The site on this target, a DUF3168 domain-containing protein from Azospirillum doebereinerae, poses a mixed chemical problem: nonpolar side chains lie among aspartates and arginines. A binder must cover the greasy surface while accommodating charges of both signs. All structures and binding effects described here are computed predictions, not measurements.

Target sequence: MRLEAFQDRLHDAGLGTAGIDLFTYAMPSSAIEGVMLRATQTPTPINHEMPGYFPAGSFQLVVRAPDPDSGFTKVQACTVALDIRSETVGGYHVHHCRPRHLPLVSPQADGAGLEFAVTFDVNFSLD

Starting binder, with two helices joined by a loop: NRYYFYLRIARYSLKYLAFLIARVENRGDPDDDDYLRELREWYAYYQKLFDKLEEELRRREAAAQ

The two are predicted to dock like this:
């Protein structure tokens, strides 16, 4: 599943600019804030009876922020932008896109702030 | 103090869940019934966590007097 269309939703909601503070795959090691979408390592199953239907797709939202207030604020805004029901997104018909779990909060590797991770479940069809 | 940090995370998690529950309820889509039940279960879990952390903080403050 290509993440560019989901990243575009974050951009269009004013939540970042690609290559500056909105990324796919990895963020720079700098200590400032950022938002990233990345693939999960769980393979998406193929439904041979309904080719082109993927009920168990996923991706991860990652937010880096200096404190819980700013981090949860950004995560919530990203969740609104990624809350999709029965809509075409970048060549996919997305039946739903929604959080699988609460934000997981951990220190950033350099200790300068916090990292928030949310997996989104994506039930989609090829359009 | 790690109890204070965990209390803040639990409080924000409750706020995030309340936000999600409200959005799903307002949409009113029956296909979300199982998801809404799951969100409410997580809310109850984090409410208990918050209460436990507050009680522990209260005990520590009383023991320091």
């Amino acid at each position: 599943m290509r993440l560019e269309a989901f990243q575009d939703r974050l951009h269009d909601a004013g939540l970042g600019t690609a290559g500056i503070d909105l990324f796919t795959y990895a963020m720079p090691s700098s200590a400032i804030e950022g938002v990233m979408l990345r693939a999960t390592q769980t393979p998406t199953p193929i439904n041979h009876e309904m080719p082109g239907y993927f009920p168990a797709g996923s991706f991860q939202l990652v937010v880096r922020a200096p404190d819980p207030d700013s981090g949860f604020t950004k995560v919530q805004a990203c969740t609104v932008a990624l809350d999709i029901r029965s809509e075409t997104v970048g060549g996919y018909h997305v039946h739903h896109c929604r959080p699988r779990h609460l934000p997981l909060v951990s220190p950033q590797a350099d200790g300068a702030g916090l990292e928030f991770a949310v997996t989104f479940d994506v039930n989609f069809s090829l359009d | 103090n790690r109890y204070y940090f965990y209390l803040r995370i639990a409080r924000y998690s409750l706020k995030y869940l309340a936000f999600l529950i409200a959005r799903v309820e307002n949409r009113g889509d029956p296909d979300d019934d199982d998801y809404l039940r799951e969100l409410r279960e997580w809310y109850a879990y984090y409410q208990k966590l918050f209460d436990k952390l507050e009680e522990e903080l209260r005990r520590r403050e009383a023991a320091a007097q």

Every change is made to the binder and judged against the running best, initially this starting design.

## Trial 1

Q: What happens on changing leucine 17 to proline, in the first helix?

A: The predicted effect is negative. Proline still touches the target's Leu102, but binder Tyr35 loses its hydrogen bond to the backbone of target Pro99. Lacking a backbone NH, proline probably disturbs the helix.

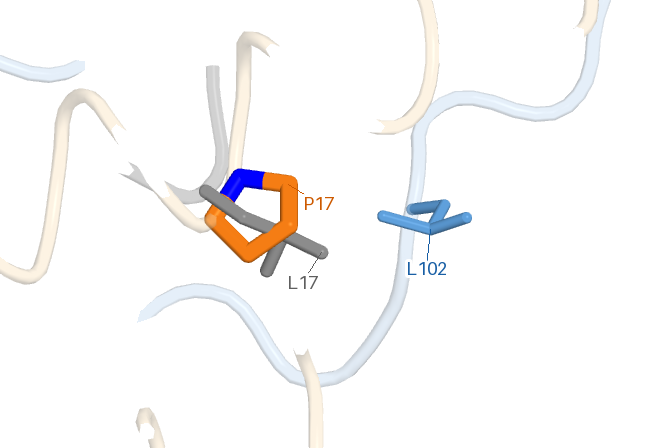
Leucine 17 to proline beside target Leu102, with the old side chain gray, the new orange and target residues blue. Here and below, any dashes link polar atoms that lie close in one sampled model; the discussion ignores those that don't recur across predictions.

## Trial 2

Q: What about serine 13 to glutamine and phenylalanine 19 to methionine in the first helix, with tyrosine 35 to phenylalanine in the second?

A: The predicted effect is neutral, so none is kept. Gln13 gains a hydrogen bond to the backbone of target Pro103, while Phe35 loses the one to target Pro99. Met19 covers the target's Gln76, Thr79 and Val80, as phenylalanine did. Gains and losses may cancel.

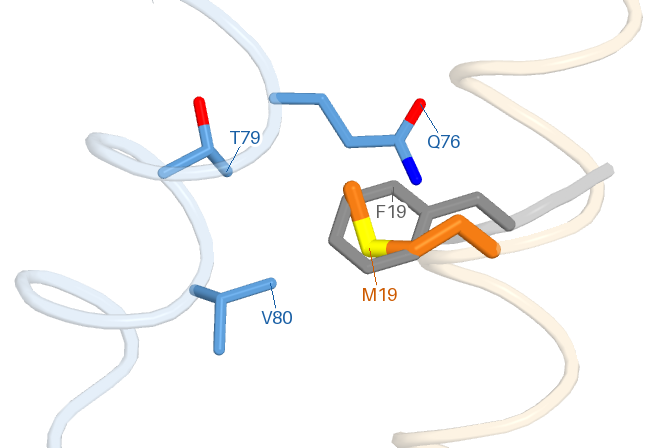
Phenylalanine 19 to methionine, with target Gln76, Thr79 and Val80.

## Trial 3

Q: And serine 13 to glutamine alone?

A: The predicted effect is positive, and Gln13 joins the running best. Serine only grazed the target's Phe72 and Leu102. Glutamine lies against both and hydrogen-bonds to the backbone of target Pro103, so its extra length and polar tip appear to suit this spot.

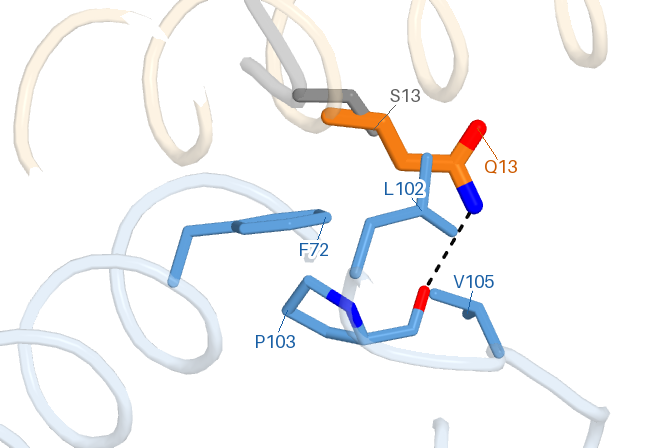
Serine 13 to glutamine, with target Phe72, Leu102, Pro103 and Val105.

## Trial 4

Q: Does changing isoleucine 9 to valine, in the first helix, matter?

A: The predicted effect is negligible, and isoleucine stays. One carbon shorter, valine keeps the target's Val105 but lets go of Pro68, a contact that seems dispensable here.

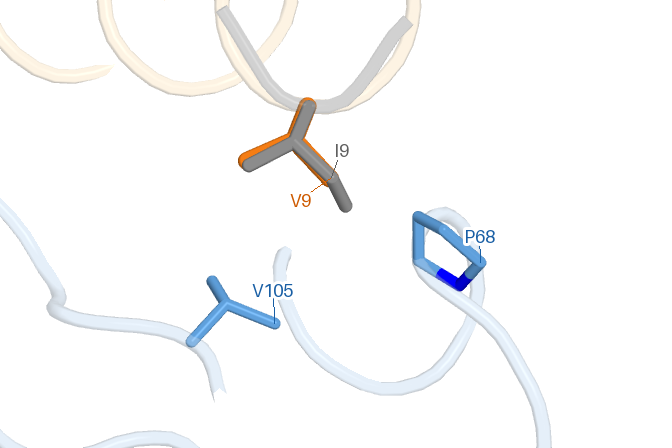
Isoleucine 9 to valine, with target Pro68 and Val105.

## Trial 5

Q: How does tyrosine 12 to aspartate, also in the first helix, fare?

A: Its predicted effect is negative. Tyrosine rested on the target's Pro68, Asp69 and Phe72 and hydrogen-bonded to Asp69. Aspartate keeps only the Phe72 packing and puts a negative charge beside Asp69, making repulsion a likely cause.

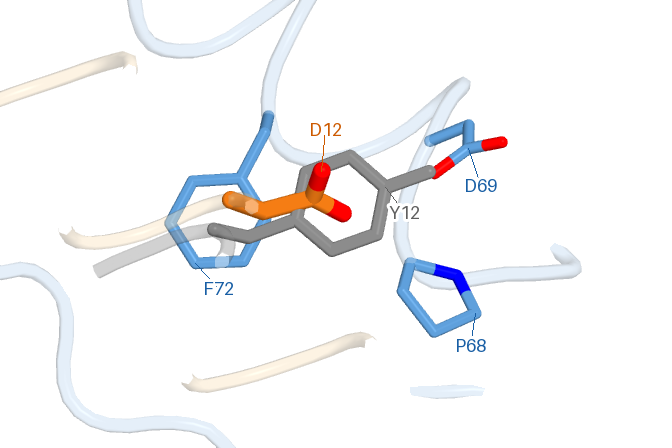
Tyrosine 12 to aspartate, with target Pro68, Asp69 and Phe72.

## Trial 6

Q: Suppose isoleucine 9 to valine comes with two second-helix changes, aspartate 32 to tyrosine and tyrosine 35 to aspartate?

A: The predicted effect is strongly negative. Asp32 formed salt bridges with the target's Arg85 and Arg98; tyrosine merely leans on Arg85. Asp35 pairs with Arg98 but gives up tyrosine's packing and its backbone bond to target Pro99. Valine was tolerated alone, so suspicion falls on the other two changes, which cannot be separated.

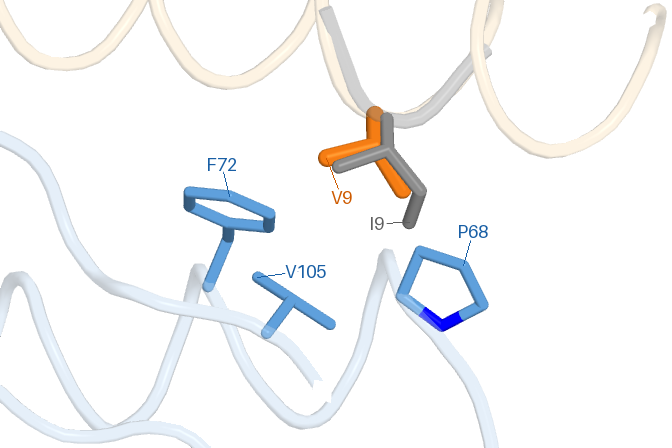
Isoleucine 9 to valine, with target Pro68, Phe72 and Val105.

## Trial 7

Q: What follows from tyrosine 12 to asparagine, lysine 15 to serine and leucine 17 to alanine, all in the first helix?

A: Together their predicted effect is positive, and all are carried forward. Asn12 keeps the hydrogen bond to target Asp69 and the packing on Phe72, without aspartate's charge. Ala17 still meets target Leu102, while position 15 has no lasting contact before or after. Binder Arg8 gains salt bridges to the target's Asp67 and Asp69, perhaps because the tyrosine ring has gone. No single change can claim the credit.

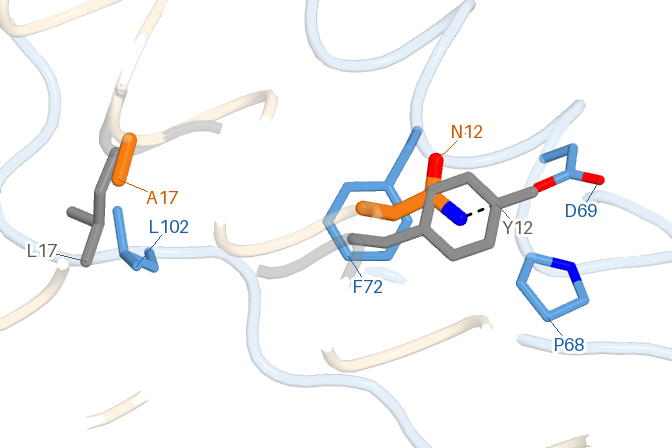
Tyrosine 12 to asparagine and leucine 17 to alanine, with target Pro68, Asp69, Phe72 and Leu102.

## Trial 8

Q: What does glutamate 54 to leucine do in the second helix?

A: The predicted effect is neutral, and glutamate remains. Neither side chain engages the target, so the added grease has nothing there to cover.

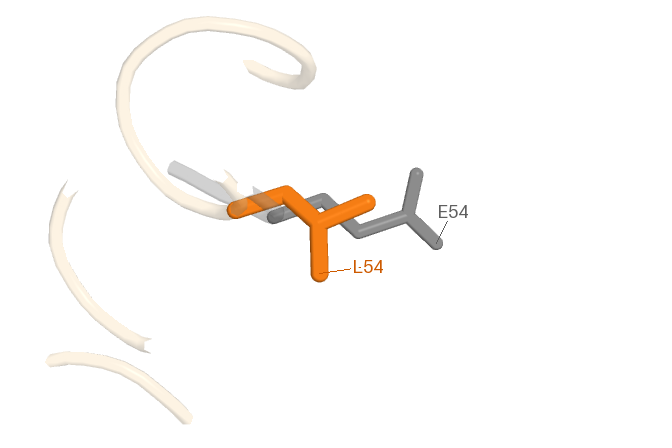
Glutamate 54 to leucine, with no target residue near enough to draw.

## Trial 9

Q: How does tyrosine 35 to phenylalanine fare by itself?

A: It has no appreciable predicted effect and is set aside. The ring still lies on target Arg98, and packing on Pro99 replaces the hydroxyl's hydrogen bond. Binder Asp31 gains bonds to the target's His96 and Arg98, which may offset that loss and some lost first-helix packing.

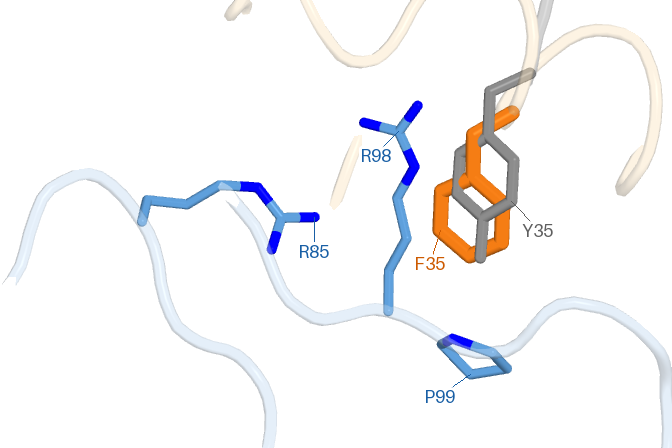
Tyrosine 35 to phenylalanine, with target Arg85, Arg98 and Pro99.

## Trial 10

Q: And phenylalanine 19 to methionine by itself?

A: Neutral is the predicted effect, so phenylalanine stays. Methionine holds the target's Gln76 and Thr79 but loses Val80. A flexible nonpolar chain apparently serves about as well as a ring.

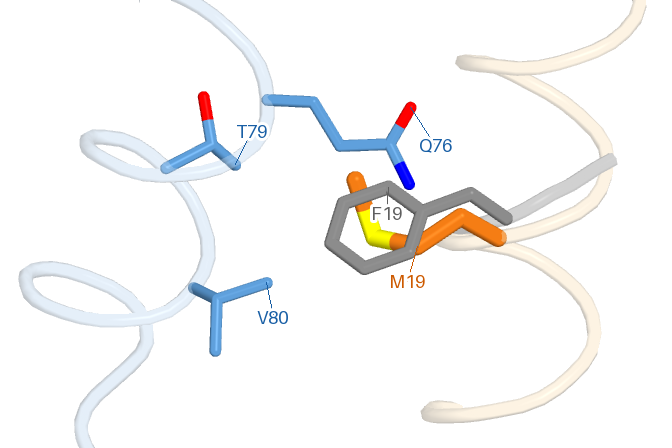
Phenylalanine 19 to methionine, with target Gln76, Thr79 and Val80.

## Trial 11

Q: What if phenylalanine 19 to methionine is joined by arginine 58 to glutamate and arginine 60 to leucine, late in the second helix?

A: The predicted effect is negligible, and nothing is adopted. Met19 again loses target Val80. Positions 58 and 60 stay clear of the target, which probably explains why altering their charges matters so little.

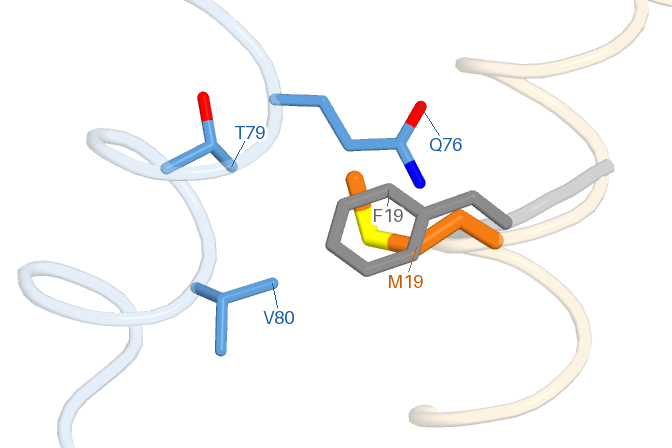
Phenylalanine 19 to methionine, with target Gln76, Thr79 and Val80.

## Trial 12

Q: What comes of tyrosine 46 to tryptophan, in the second helix?

A: The predicted effect is neutral, leaving tyrosine in place. Tyrosine sits against target Leu102, whereas the larger tryptophan only brushes it. A bigger ring need not pack more closely.

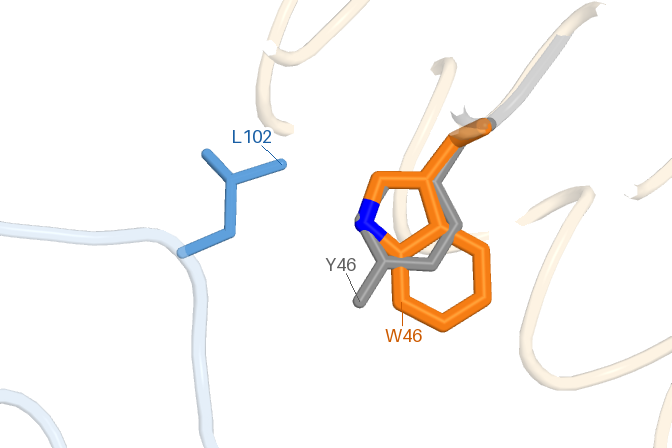
Tyrosine 46 to tryptophan, beside target Leu102.

## Trial 13

Q: How about alanine 17 to tyrosine?

A: Here the predicted effect is negative. Tyrosine adds the target's His101 to alanine's contact with Leu102. However, binder Tyr16 loses the target's Phe72 and Gln76, and binder Trp42 loses Leu102. The ring may crowd its neighbours in a space that accepts leucine or alanine.

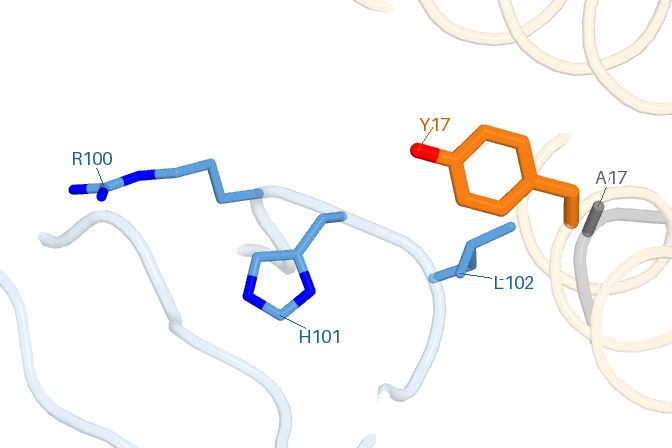
Alanine 17 to tyrosine, with target Arg100, His101 and Leu102.

## Trial 14

Q: What happens with arginine 11 to serine, in the first helix?

A: The predicted effect is negligible, and arginine is retained. Its salt bridge to target Asp69 disappears, as does binder Arg8's to target Asp67. The contacts do not explain why this costs so little, though exposed salt bridges often contribute modestly.

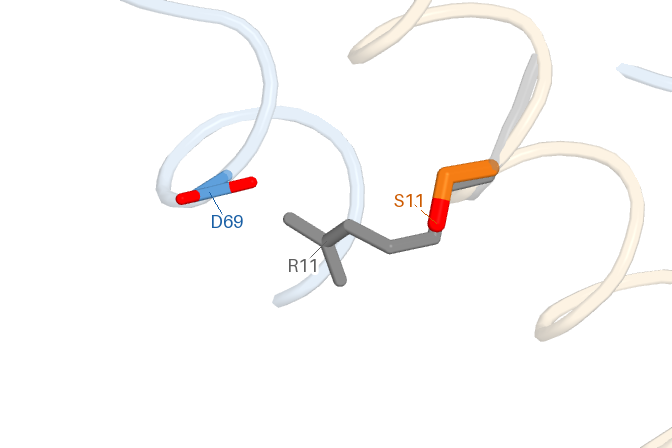
Arginine 11 to serine, beside target Asp69.

## Trial 15

Q: Now consider asparagine 12 to serine and arginine 27 to glutamine in the first helix, with aspartate 29 to glycine in the loop. What results?

A: The combined predicted effect is negative. Ser12 keeps target Phe72 but loses the hydrogen bond to Asp69. Gln27 escapes the like charge of target Arg85, trading a salt bridge with target Asp83 for hydrogen bonds to both. Gly29 forfeits a salt bridge to Arg85. Any of these losses could be responsible.

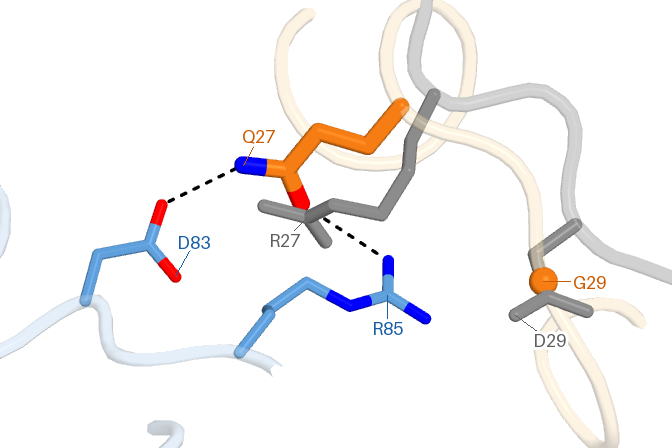
Arginine 27 to glutamine and aspartate 29 to glycine, with target Asp83 and Arg85.

## Trial 16

Q: What about isoleucine 9 to threonine, arginine 11 to glutamine and tyrosine 35 to phenylalanine?

A: This set has a negative predicted effect. Thr9 touches target Phe72 instead of Pro68, Gln11 drops the salt bridge to target Asp69, and Phe35 again loses its bond to target Pro99. Binder Arg8 also releases the target's Asp67 and Pro68. Since Phe35 and a serine at 11 were each tolerated, polar threonine is a suspect, though the losses may simply accumulate.

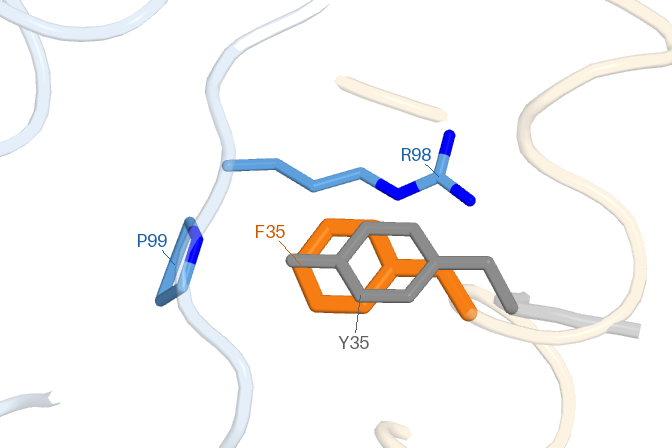
Tyrosine 35 to phenylalanine, with target Arg98 and Pro99.

## Trial 17

Q: How does isoleucine 9 to valine fare in the present running best?

A: Its predicted effect is neutral, so isoleucine remains. Both side chains now rest on target Pro68, suggesting that either branched hydrocarbon suffices.

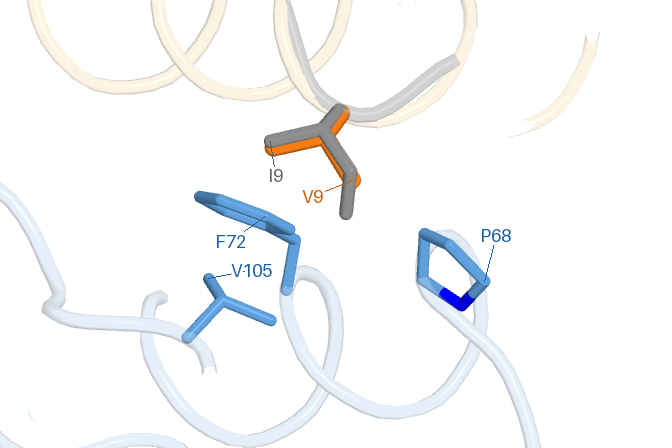
Isoleucine 9 to valine, with target Pro68, Phe72 and Val105.

## Trial 18

Q: What do asparagine 12 to aspartate and tyrosine 16 to isoleucine in the first helix do, together with aspartate 29 to histidine in the loop?

A: The predicted effect is strongly negative. Asp12 replaces a hydrogen bond to target Asp69 with a like charge. Tyr16 spanned the target's Phe72, Val75, Gln76, Thr79, Leu102 and Pro103, hydrogen-bonding to Thr79; isoleucine reaches only Phe72 and Gln76. His29 exchanges a salt bridge with target Arg85 for a hydrogen bond and packing. Repulsion and lost burial plausibly both contribute, but neither is isolated.

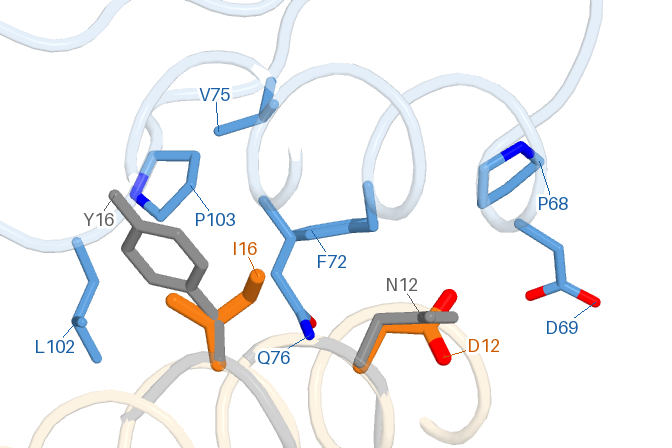
Tyrosine 16 to isoleucine and asparagine 12 to aspartate, with target Pro68, Asp69, Phe72, Val75, Gln76, Leu102 and Pro103.

## The resulting design

The overall best comes from trial 7 and carries Asn12, Gln13, Ser15 and Ala17. It is predicted to bind better than the start, with a confidently modelled interface.

Final sequence: NRYYFYLRIARNQLSYAAFLIARVENRGDPDDDDYLRELREWYAYYQKLFDKLEEELRRREAAAQ

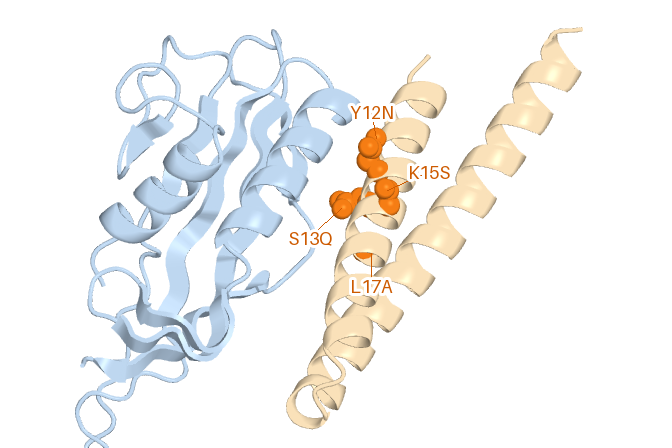
The final complex, target pale blue and binder pale orange, with side chains that differ from the start as orange spheres.

## What this target wants

The predictions favor a first helix that covers the nonpolar patch around the target's Phe72 and Leu102. Binder Tyr16 makes the broadest contact, and Gln13 reaches the target backbone, giving the only gain traced to a single change. Position 9 accepts isoleucine or valine, 19 phenylalanine or methionine, and 35 tyrosine or phenylalanine. Position 17 suits alanine or leucine.

Around that patch, the favored designs match the target's charges. Binder Arg8 and an uncharged hydrogen-bonding residue at 12 face target Asp69, binder Arg23 and Arg27 meet target Asp83, and binder Asp29 and Asp32 face the target's arginines. The evidence for these pairs is less direct, coming from modelled contacts and combined changes.

The predictions argue against aspartate at 12 and proline or tyrosine at 17. More tentatively, they discourage shrinking Tyr16 or stripping away the charge pairs near target Arg85 and Arg98.